# Shaping a helical minibinder against 7-cyano-7-deazaguanine synthase

A phenylalanine on a target loop stood out at this site, surrounded by side chains from both helices of a 69-residue minibinder. The target was 7-cyano-7-deazaguanine synthase from Neisseria meningitidis serogroup A / serotype 4A. All structures and outcomes here were computed, and none was confirmed by experiment.

Target sequence: MSNQKALVIFSGGQDSTTCLIQAIQTYGRENVQAITFQYGQRHAVELERARWIAQDLGVKQTVLDLSLMRQITHNALMDDTAAIETAENGVPNTFVDGRNALFLLYAAIYAKGQGIRHIIAGVCETDFSGYPDCRDVFVKSMNVTLNLAMDYDFQIHTPLMYLTKAQTWALADEMGALDYIREQTHTCYNGIVGGCRECPSCILRERGLAEYLESKKAV

Starting binder: GHHHESAASRRRRRAIMKLINFLIELAADLILEYRKAGDSEENRRIIRELQRLIRFLMFLWQEVKDAGQ

Here is the predicted structure of the unmutated complex.
Amino acid sequence: MSNQKALVIFSGGQDSTTCLIQAIQTYGRENVQAITFQYGQRHAVELERARWIAQDLGVKQTVLDLSLMRQITHNALMDDTAAIETAENGVPNTFVDGRNALFLLYAAIYAKGQGIRHIIAGVCETDFSGYPDCRDVFVKSMNVTLNLAMDYDFQIHTPLMYLTKAQTWALADEMGALDYIREQTHTCYNGIVGGCRECPSCILRERGLAEYLESKKAV
Amino acid sequence: GHHHESAASRRRRRAIMKLINFLIELAADLILEYRKAGDSEENRRIIRELQRLIRFLMFLWQEVKDAGQ
Repeated sequence: MSNQKALVIFSGGQDSTTCLIQAIQTYGRENVQAITFQYGQRHAVELERARWIAQDLGVKQTVLDLSLMRQITHNALMDDTAAIETAENGVPNTFVDGRNALFLLYAAIYAKGQGIRHIIAGVCETDFSGYPDCRDVFVKSMNVTLNLAMDYDFQIHTPLMYLTKAQTWALADEMGALDYIREQTHTCYNGIVGGCRECPSCILRERGLAEYLESKKAV
Repeated sequence: GHHHESAASRRRRRAIMKLINFLIELAADLILEYRKAGDSEENRRIIRELQRLIRFLMFLWQEVKDAGQ
């Protein structure tokens, strides 16, 4: 019973908070830990939100400082098919391709040291931004790699992998957490808890919520 | 650059940001349509290119916003 422990990769956004609440219901609060990664000034607002939610839900949280990554990253949407843009005075929000590989490795290191085999990540392949390190095949490949590299039987769970944003809201509602996630989580570029309805992240979040609410009214 | 943006420049910058958001939503609508069209190699490739476009537009939105600092 106590050996069914879980570590949630937790950012304080909609998806990771949905996963955290689901983990609490599945494993019991005392058997769930959260790990949160810090790597820039922009993420300071997210970190404050992540700390508040973890405390409010009564979950042990470990914050790992990855800011040293700035020493080797040149943040841009750089590839052969897109315009190249370089931030002149800061670290943009998307500083490392393959960022989830880094998060999974550090989460695995922490989890093994805690005797935890279950790792939960709120990534989804259906997301409109569609980062390669959010795809199911990538996560499964990392699970195999980490089990081989660390001689440990990790089980990486991605409960949102094939859900639309509307279906993710439906899951939150089913758990009794719709209003909590709607009001307390942070995905806003402007730093407004619950969203600003202006930035791209909030616009996409709101269209998923509206879609769910409309489907809930359908007869 | 530092706190000398004119009112006209600020309005133009905000208009650009709204246009970027519109393009993001249009790309999202197209993704949904291609998902409804079925699971084929061609449709998956088109969806991935639209996702790449959305990533670029989200980055551009932030850069345009930050340019007003």

That phenylalanine, F128, initially touched binder residues A28, I31 and L32 on helix 1, and Q51 and I54 on helix 2. Helix 1 also lay against a target helix bearing P200, I203, L204 and R207. Below, R42 and all residues numbered above 69 belong to the target, and the rest to the binder. Each variant was compared with the working design, the best found up to that point.

## L32D

With L32D, the binder was predicted to bind more tightly, and this became the working design. The aspartate kept leucine's contact with target F128 and added a salt bridge to R207, which probably explained the gain. R207 also came against binder A28 and gave up its bridge to E25.

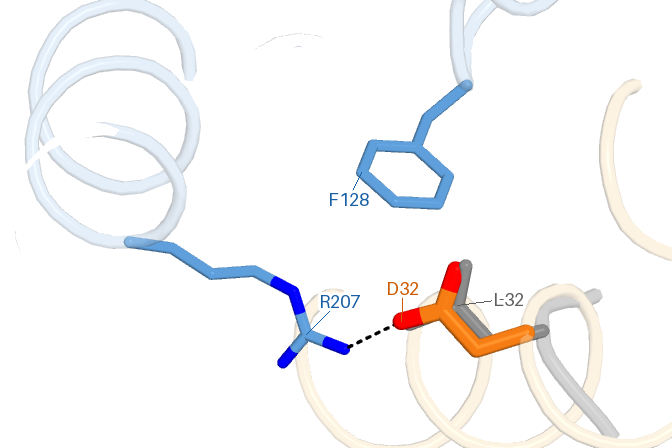
L32D beside target F128 and R207, with the old side chain gray, the new one orange and target residues blue. The close-ups each come from a single predicted structure, whose polar contacts are dashed; the discussion ignores those that don't recur across predictions.

## R14K/E41A/F59D

R14K/E41A/F59D left predicted binding about the same and was not kept. On helix 1, lysine preserved arginine's salt bridge to target E198. Positions 41 and 59 on helix 2 had no consistent target contact before or after.

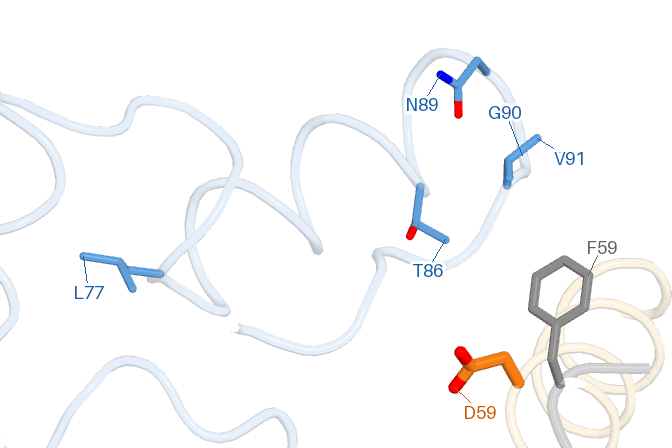
F59D with target L77, T86, N89, G90 and V91.

## R55M/M58I/W61M

The helix 2 variant R55M/M58I/W61M was predicted to bind far more weakly and was dropped. R55 had hydrogen-bonded to the target backbone at S129 and G130, M58 had touched P200, and W61 had covered Y189 and E198 through P200. The variant could not be placed reliably, so the loss of arginine's donors and tryptophan's broad ring was only a plausible cause.

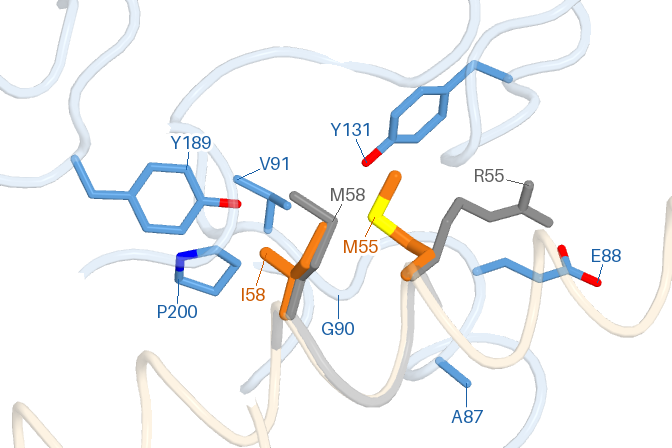
R55M and M58I overlaid on the earlier design's pose, with target residues including Y131, Y189 and P200.

## A28M/D29E/D32E

A28M/D29E/D32E was predicted to bind much more weakly and was set aside. Methionine reached target L204, which binder I24 no longer touched. E29 only grazed R207, where aspartate had formed a salt bridge, and E32 kept its bridge but lay near the like-charged E211. Together, the longer side chains may have crowded this face of helix 1.

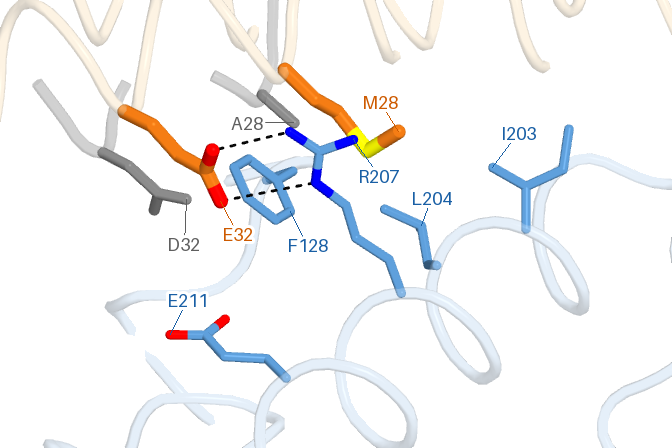
A28M and D32E among target F128, I203, L204, R207 and E211.

## Q62M

Q62M tightened predicted binding and joined the working design. Glutamine, late in helix 2, had only brushed target R42 and Y189, whereas methionine settled against both, and binder F59 gained contact with P92. A flexible nonpolar chain plausibly suited the tyrosine ring.

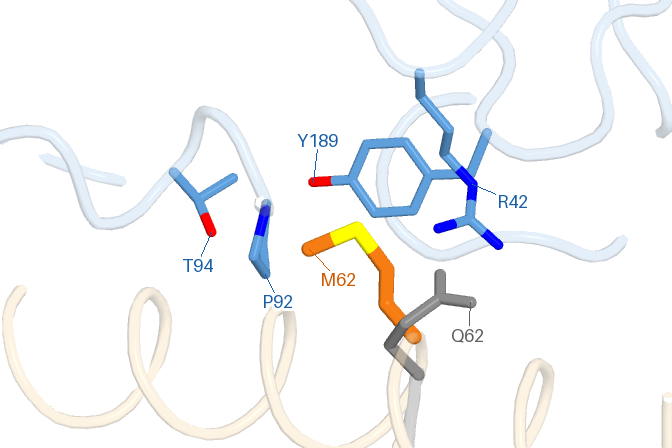
Q62M with target R42, P92, T94 and Y189.

## A28W/D29N/F59M

The binder carrying A28W/D29N/F59M was predicted to bind more weakly and was discarded. Tryptophan added contact with target D127, but binder I31 and D32 lost F128. Asparagine reduced the salt bridge with R207 to a hydrogen bond, and M59 lost phenylalanine's contact with P92. New contacts from E25 to R207 and M58 to F128 apparently did not compensate.

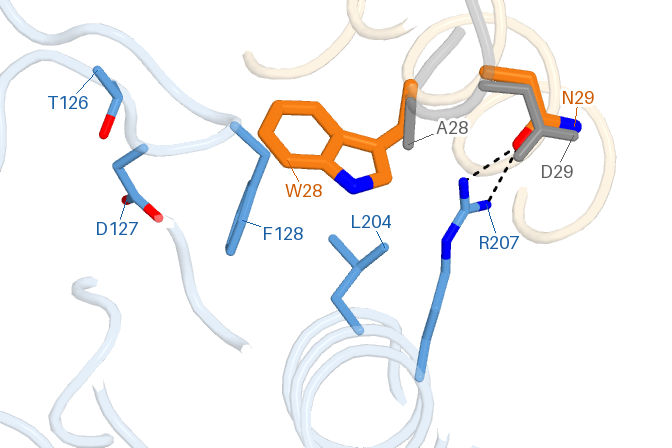
A28W and D29N near target T126, D127, F128, L204 and R207.

## R52G

R52G made no appreciable difference to predicted binding, so the working design stood. Neither residue at this helix 2 position engaged the target consistently.

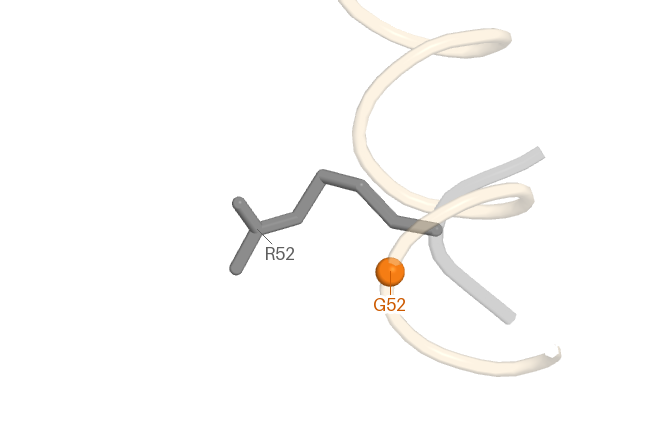
R52G, with no target residue near enough to draw.

## R35K/I54V/R55K

R35K/I54V/R55K was predicted to bind more weakly and was not adopted. K35 retained the hydrogen bond to the target's T126 backbone, and V54 still met F128. K55 stayed against S129 and Y131 but lost arginine's hydrogen bonds to the S129 and G130 backbone. Arginine's branched tip can span neighbouring carbonyls, making its loss a likely cause, though this replacement was not tested alone.

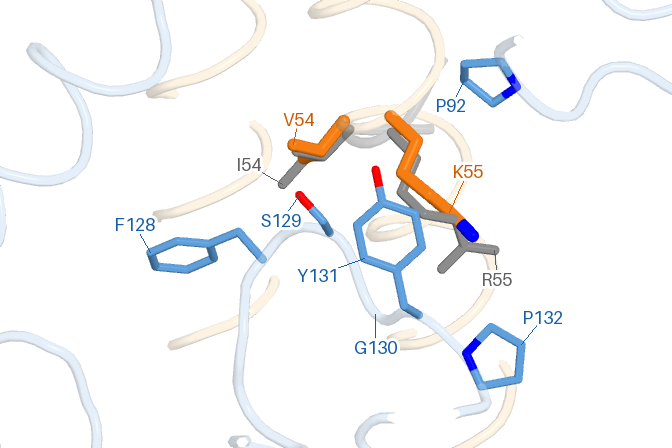
R55K and I54V beside target P92 and the loop from F128 to P132.

## I20A/A28V/D32P

Predicted binding weakened with I20A/A28V/D32P, which was rejected. Position 20 remained outside the interface, and valine at 28 traded target R207 for L204. Proline lost aspartate's contacts with F128 and R207, while binder I31 left F128 and R35 left T126. Proline lacks a backbone amide hydrogen and may have distorted this part of helix 1.

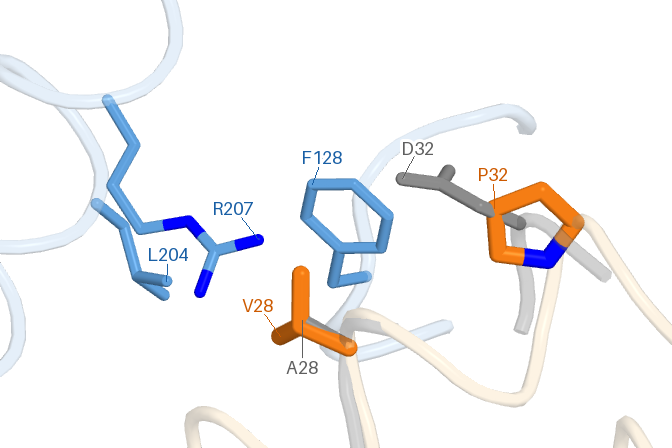
A28V and D32P with target F128, L204 and R207.

## N21R/I31V/M62K

N21R/I31V/M62K was predicted to bind far more weakly and went no further. R21 kept the hydrogen bond to the target's E198 backbone but lost I203. V31 still touched F128, although binder Q51 no longer did. K62 kept Y189 but lost R42, perhaps through charge repulsion. These modest changes did not fully explain so large a drop.

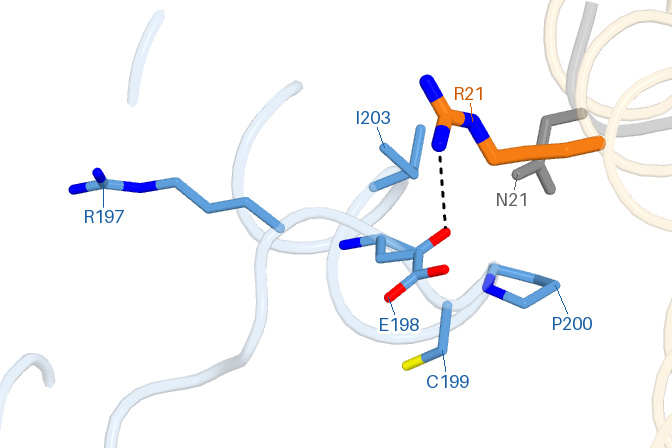
N21R beside target R197 through P200 and I203.

## Q51Y/R55F/D66W

With Q51Y/R55F/D66W, predicted binding was far weaker, and the working design was retained. Q51 and R55 had hydrogen-bonded to the target loop's backbone, and D66 had formed a salt bridge with R42. Aromatic rings would be poor substitutes in those polar roles on helix 2, but no reliable placement emerged to confirm this explanation.

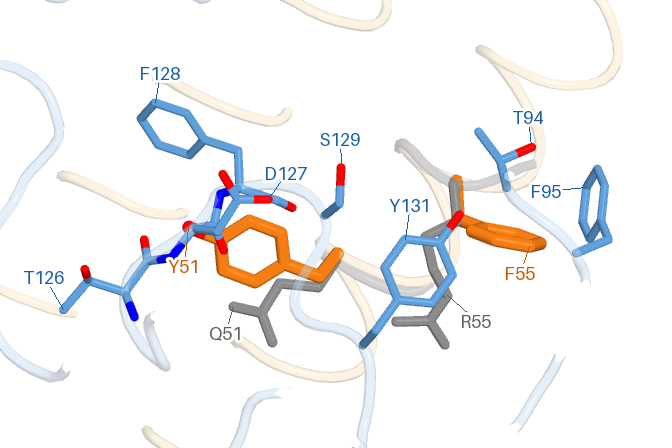
R55F and Q51Y overlaid on the earlier design's pose, with target residues including D127, F128, S129 and Y131.

## E25L/R52G/K65H

E25L/R52G/K65H was predicted to bind more tightly, and all three replacements entered the working design. On helix 1, leucine kept glutamate's contact with target I203 and added R207. Near the end of helix 2, histidine rested on Y189 and hydrogen-bonded to N190, which lysine had scarcely reached. Binder M58 gained T86, while D32 lost F128. G52 made no steady contact and had been neutral alone, so the gain probably came from L25, H65 or both.

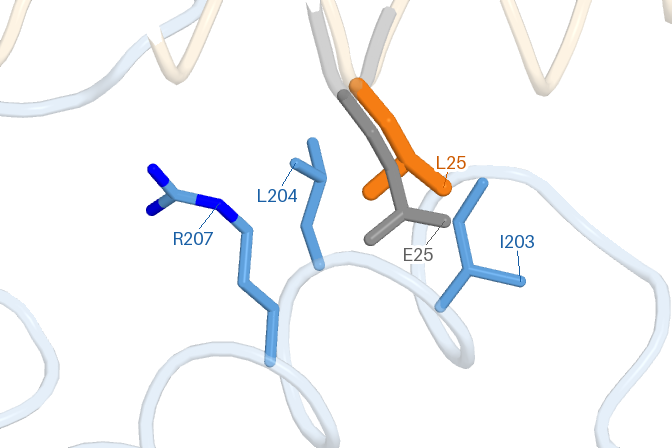
E25L against target I203, L204 and R207.

## S9A

S9A was predicted to bind about as tightly and was not carried forward. This early helix 1 position had no lasting target contact in either form. Binder M58 lost its contact with T86 at no evident cost.

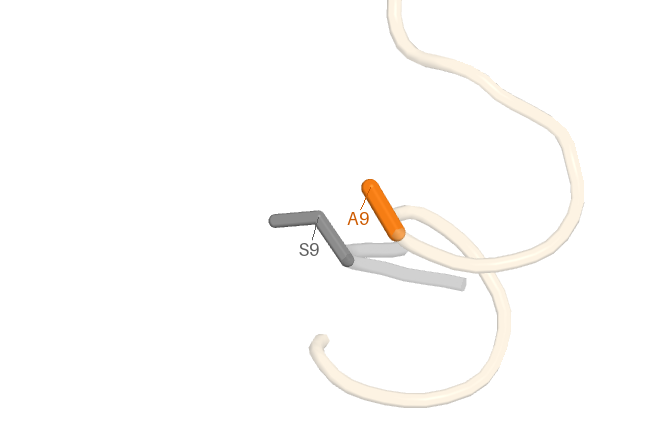
S9A, with no target residue within drawing distance.

## M62Q

The reversal M62Q left predicted binding essentially unchanged, and methionine stayed. M62 now touched target I84, P92 and Y189; glutamine kept I84 and Y189, and binder M58 lost T86. Methionine's earlier advantage thus seemed to depend on its surroundings, possibly because H65 now also covered Y189.

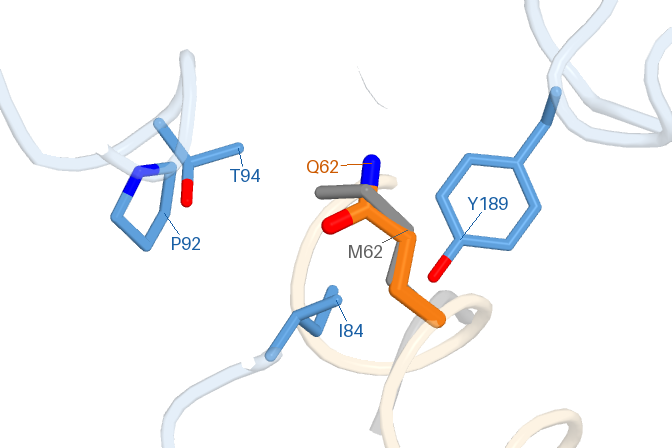
M62Q with target I84, P92, T94 and Y189.

## I54Y

The I54Y variant was predicted to bind more weakly, so isoleucine remained. Tyrosine reached beyond target F128 to S129 and L204. On helix 1, L25 gained L204 and D32 regained F128, but I24 lost L204, and both L25 and A28 lost R207. The larger ring probably disturbed the neighbouring helix's fit.

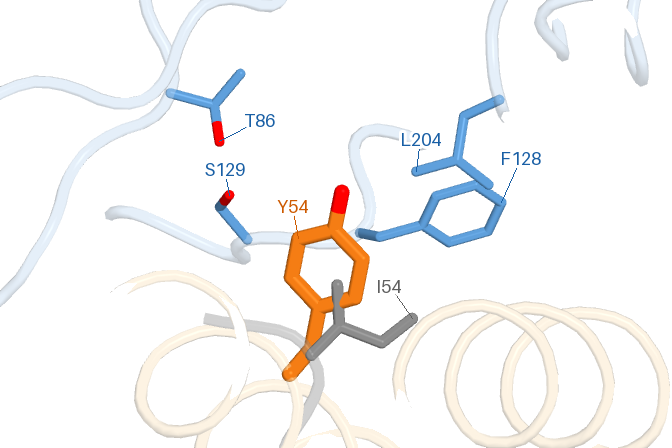
I54Y among target T86, F128, S129 and L204.

## L25D

L25D weakened predicted binding and was not kept. Aspartate formed a salt bridge to target R207 but gave up leucine's packing against I203 and R207. With binder D29 and D32 already paired to that arginine, nonpolar contact was probably worth more here than another charge.

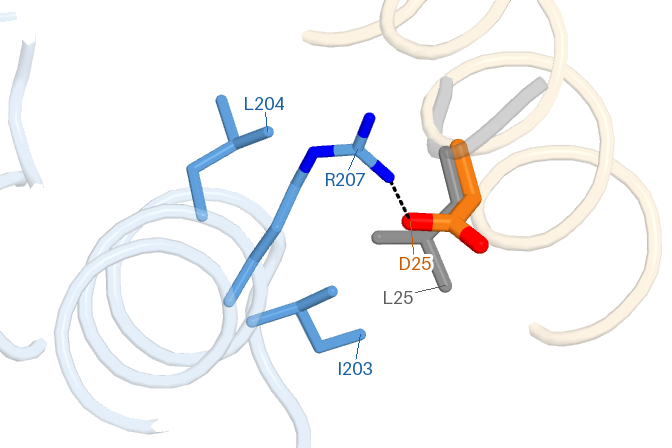
L25D beside target I203, L204 and R207.

## A28Q/I31V/W61D

A28Q/I31V/W61D was predicted to bind far more weakly and was discarded. Glutamine exchanged target R207 for L204, valine lost F128, and aspartate only skimmed Y189 and P200, where tryptophan had lain broadly. The binder shifted, and D32 lost its salt bridge. Removing the large ring may have mattered most, but the effects could not be separated.

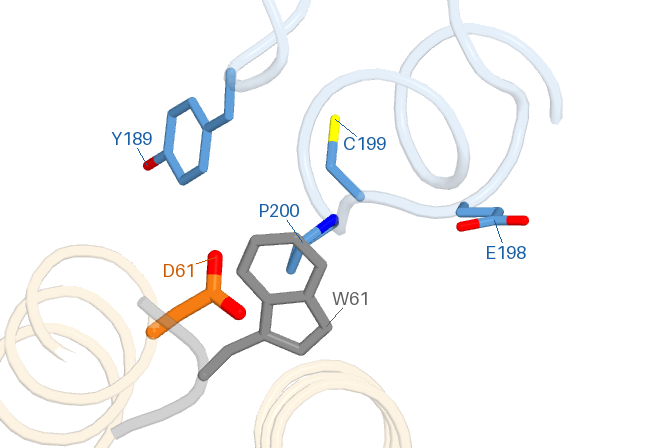
W61D with target Y189, E198, C199 and P200.

## E25L/L32D/R52G/Q62M/K65H

The best design overall combined these five replacements and was predicted to bind far more tightly than the start, with a confidently modelled interface.

Final binder: GHHHESAASRRRRRAIMKLINFLILLAADLIDEYRKAGDSEENRRIIRELQGLIRFLMFLWMEVHDAGQ

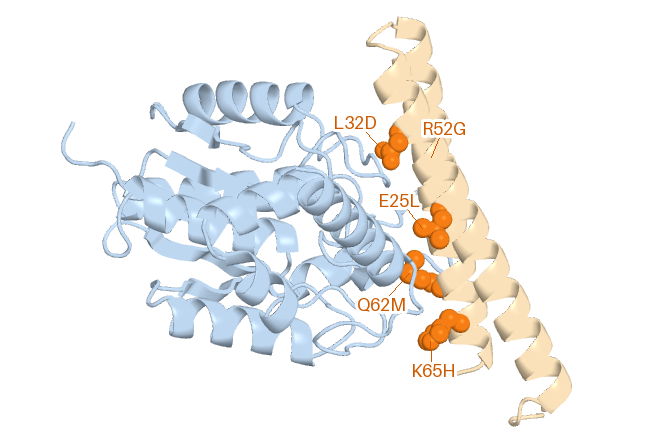
The whole final complex, with the target pale blue, the binder pale orange and side chains that differ from the start as orange spheres.

## What the target wanted from a binder

Around target F128, the predictions favored compact nonpolar side chains: binder A28, I31 and I54. Along the target helix, they favored nonpolar I24 and L25, with short acidic D29 and D32 facing R207. Binder N21, R35, Q51 and R55 supplied hydrogen bonds to the target backbone. W61 provided a broad aromatic surface across Y189 and E198 through P200, supported by M58, methionine or glutamine at 62, and H65. Positions 9, 41 and 52 tolerated the replacements tried.

The predictions disfavored aspartate at 25 and tyrosine at 54, even though each made new contacts. They also went against every variant that enlarged A28, replaced R55 or W61, or put proline at 32, although those changes were only tried alongside others.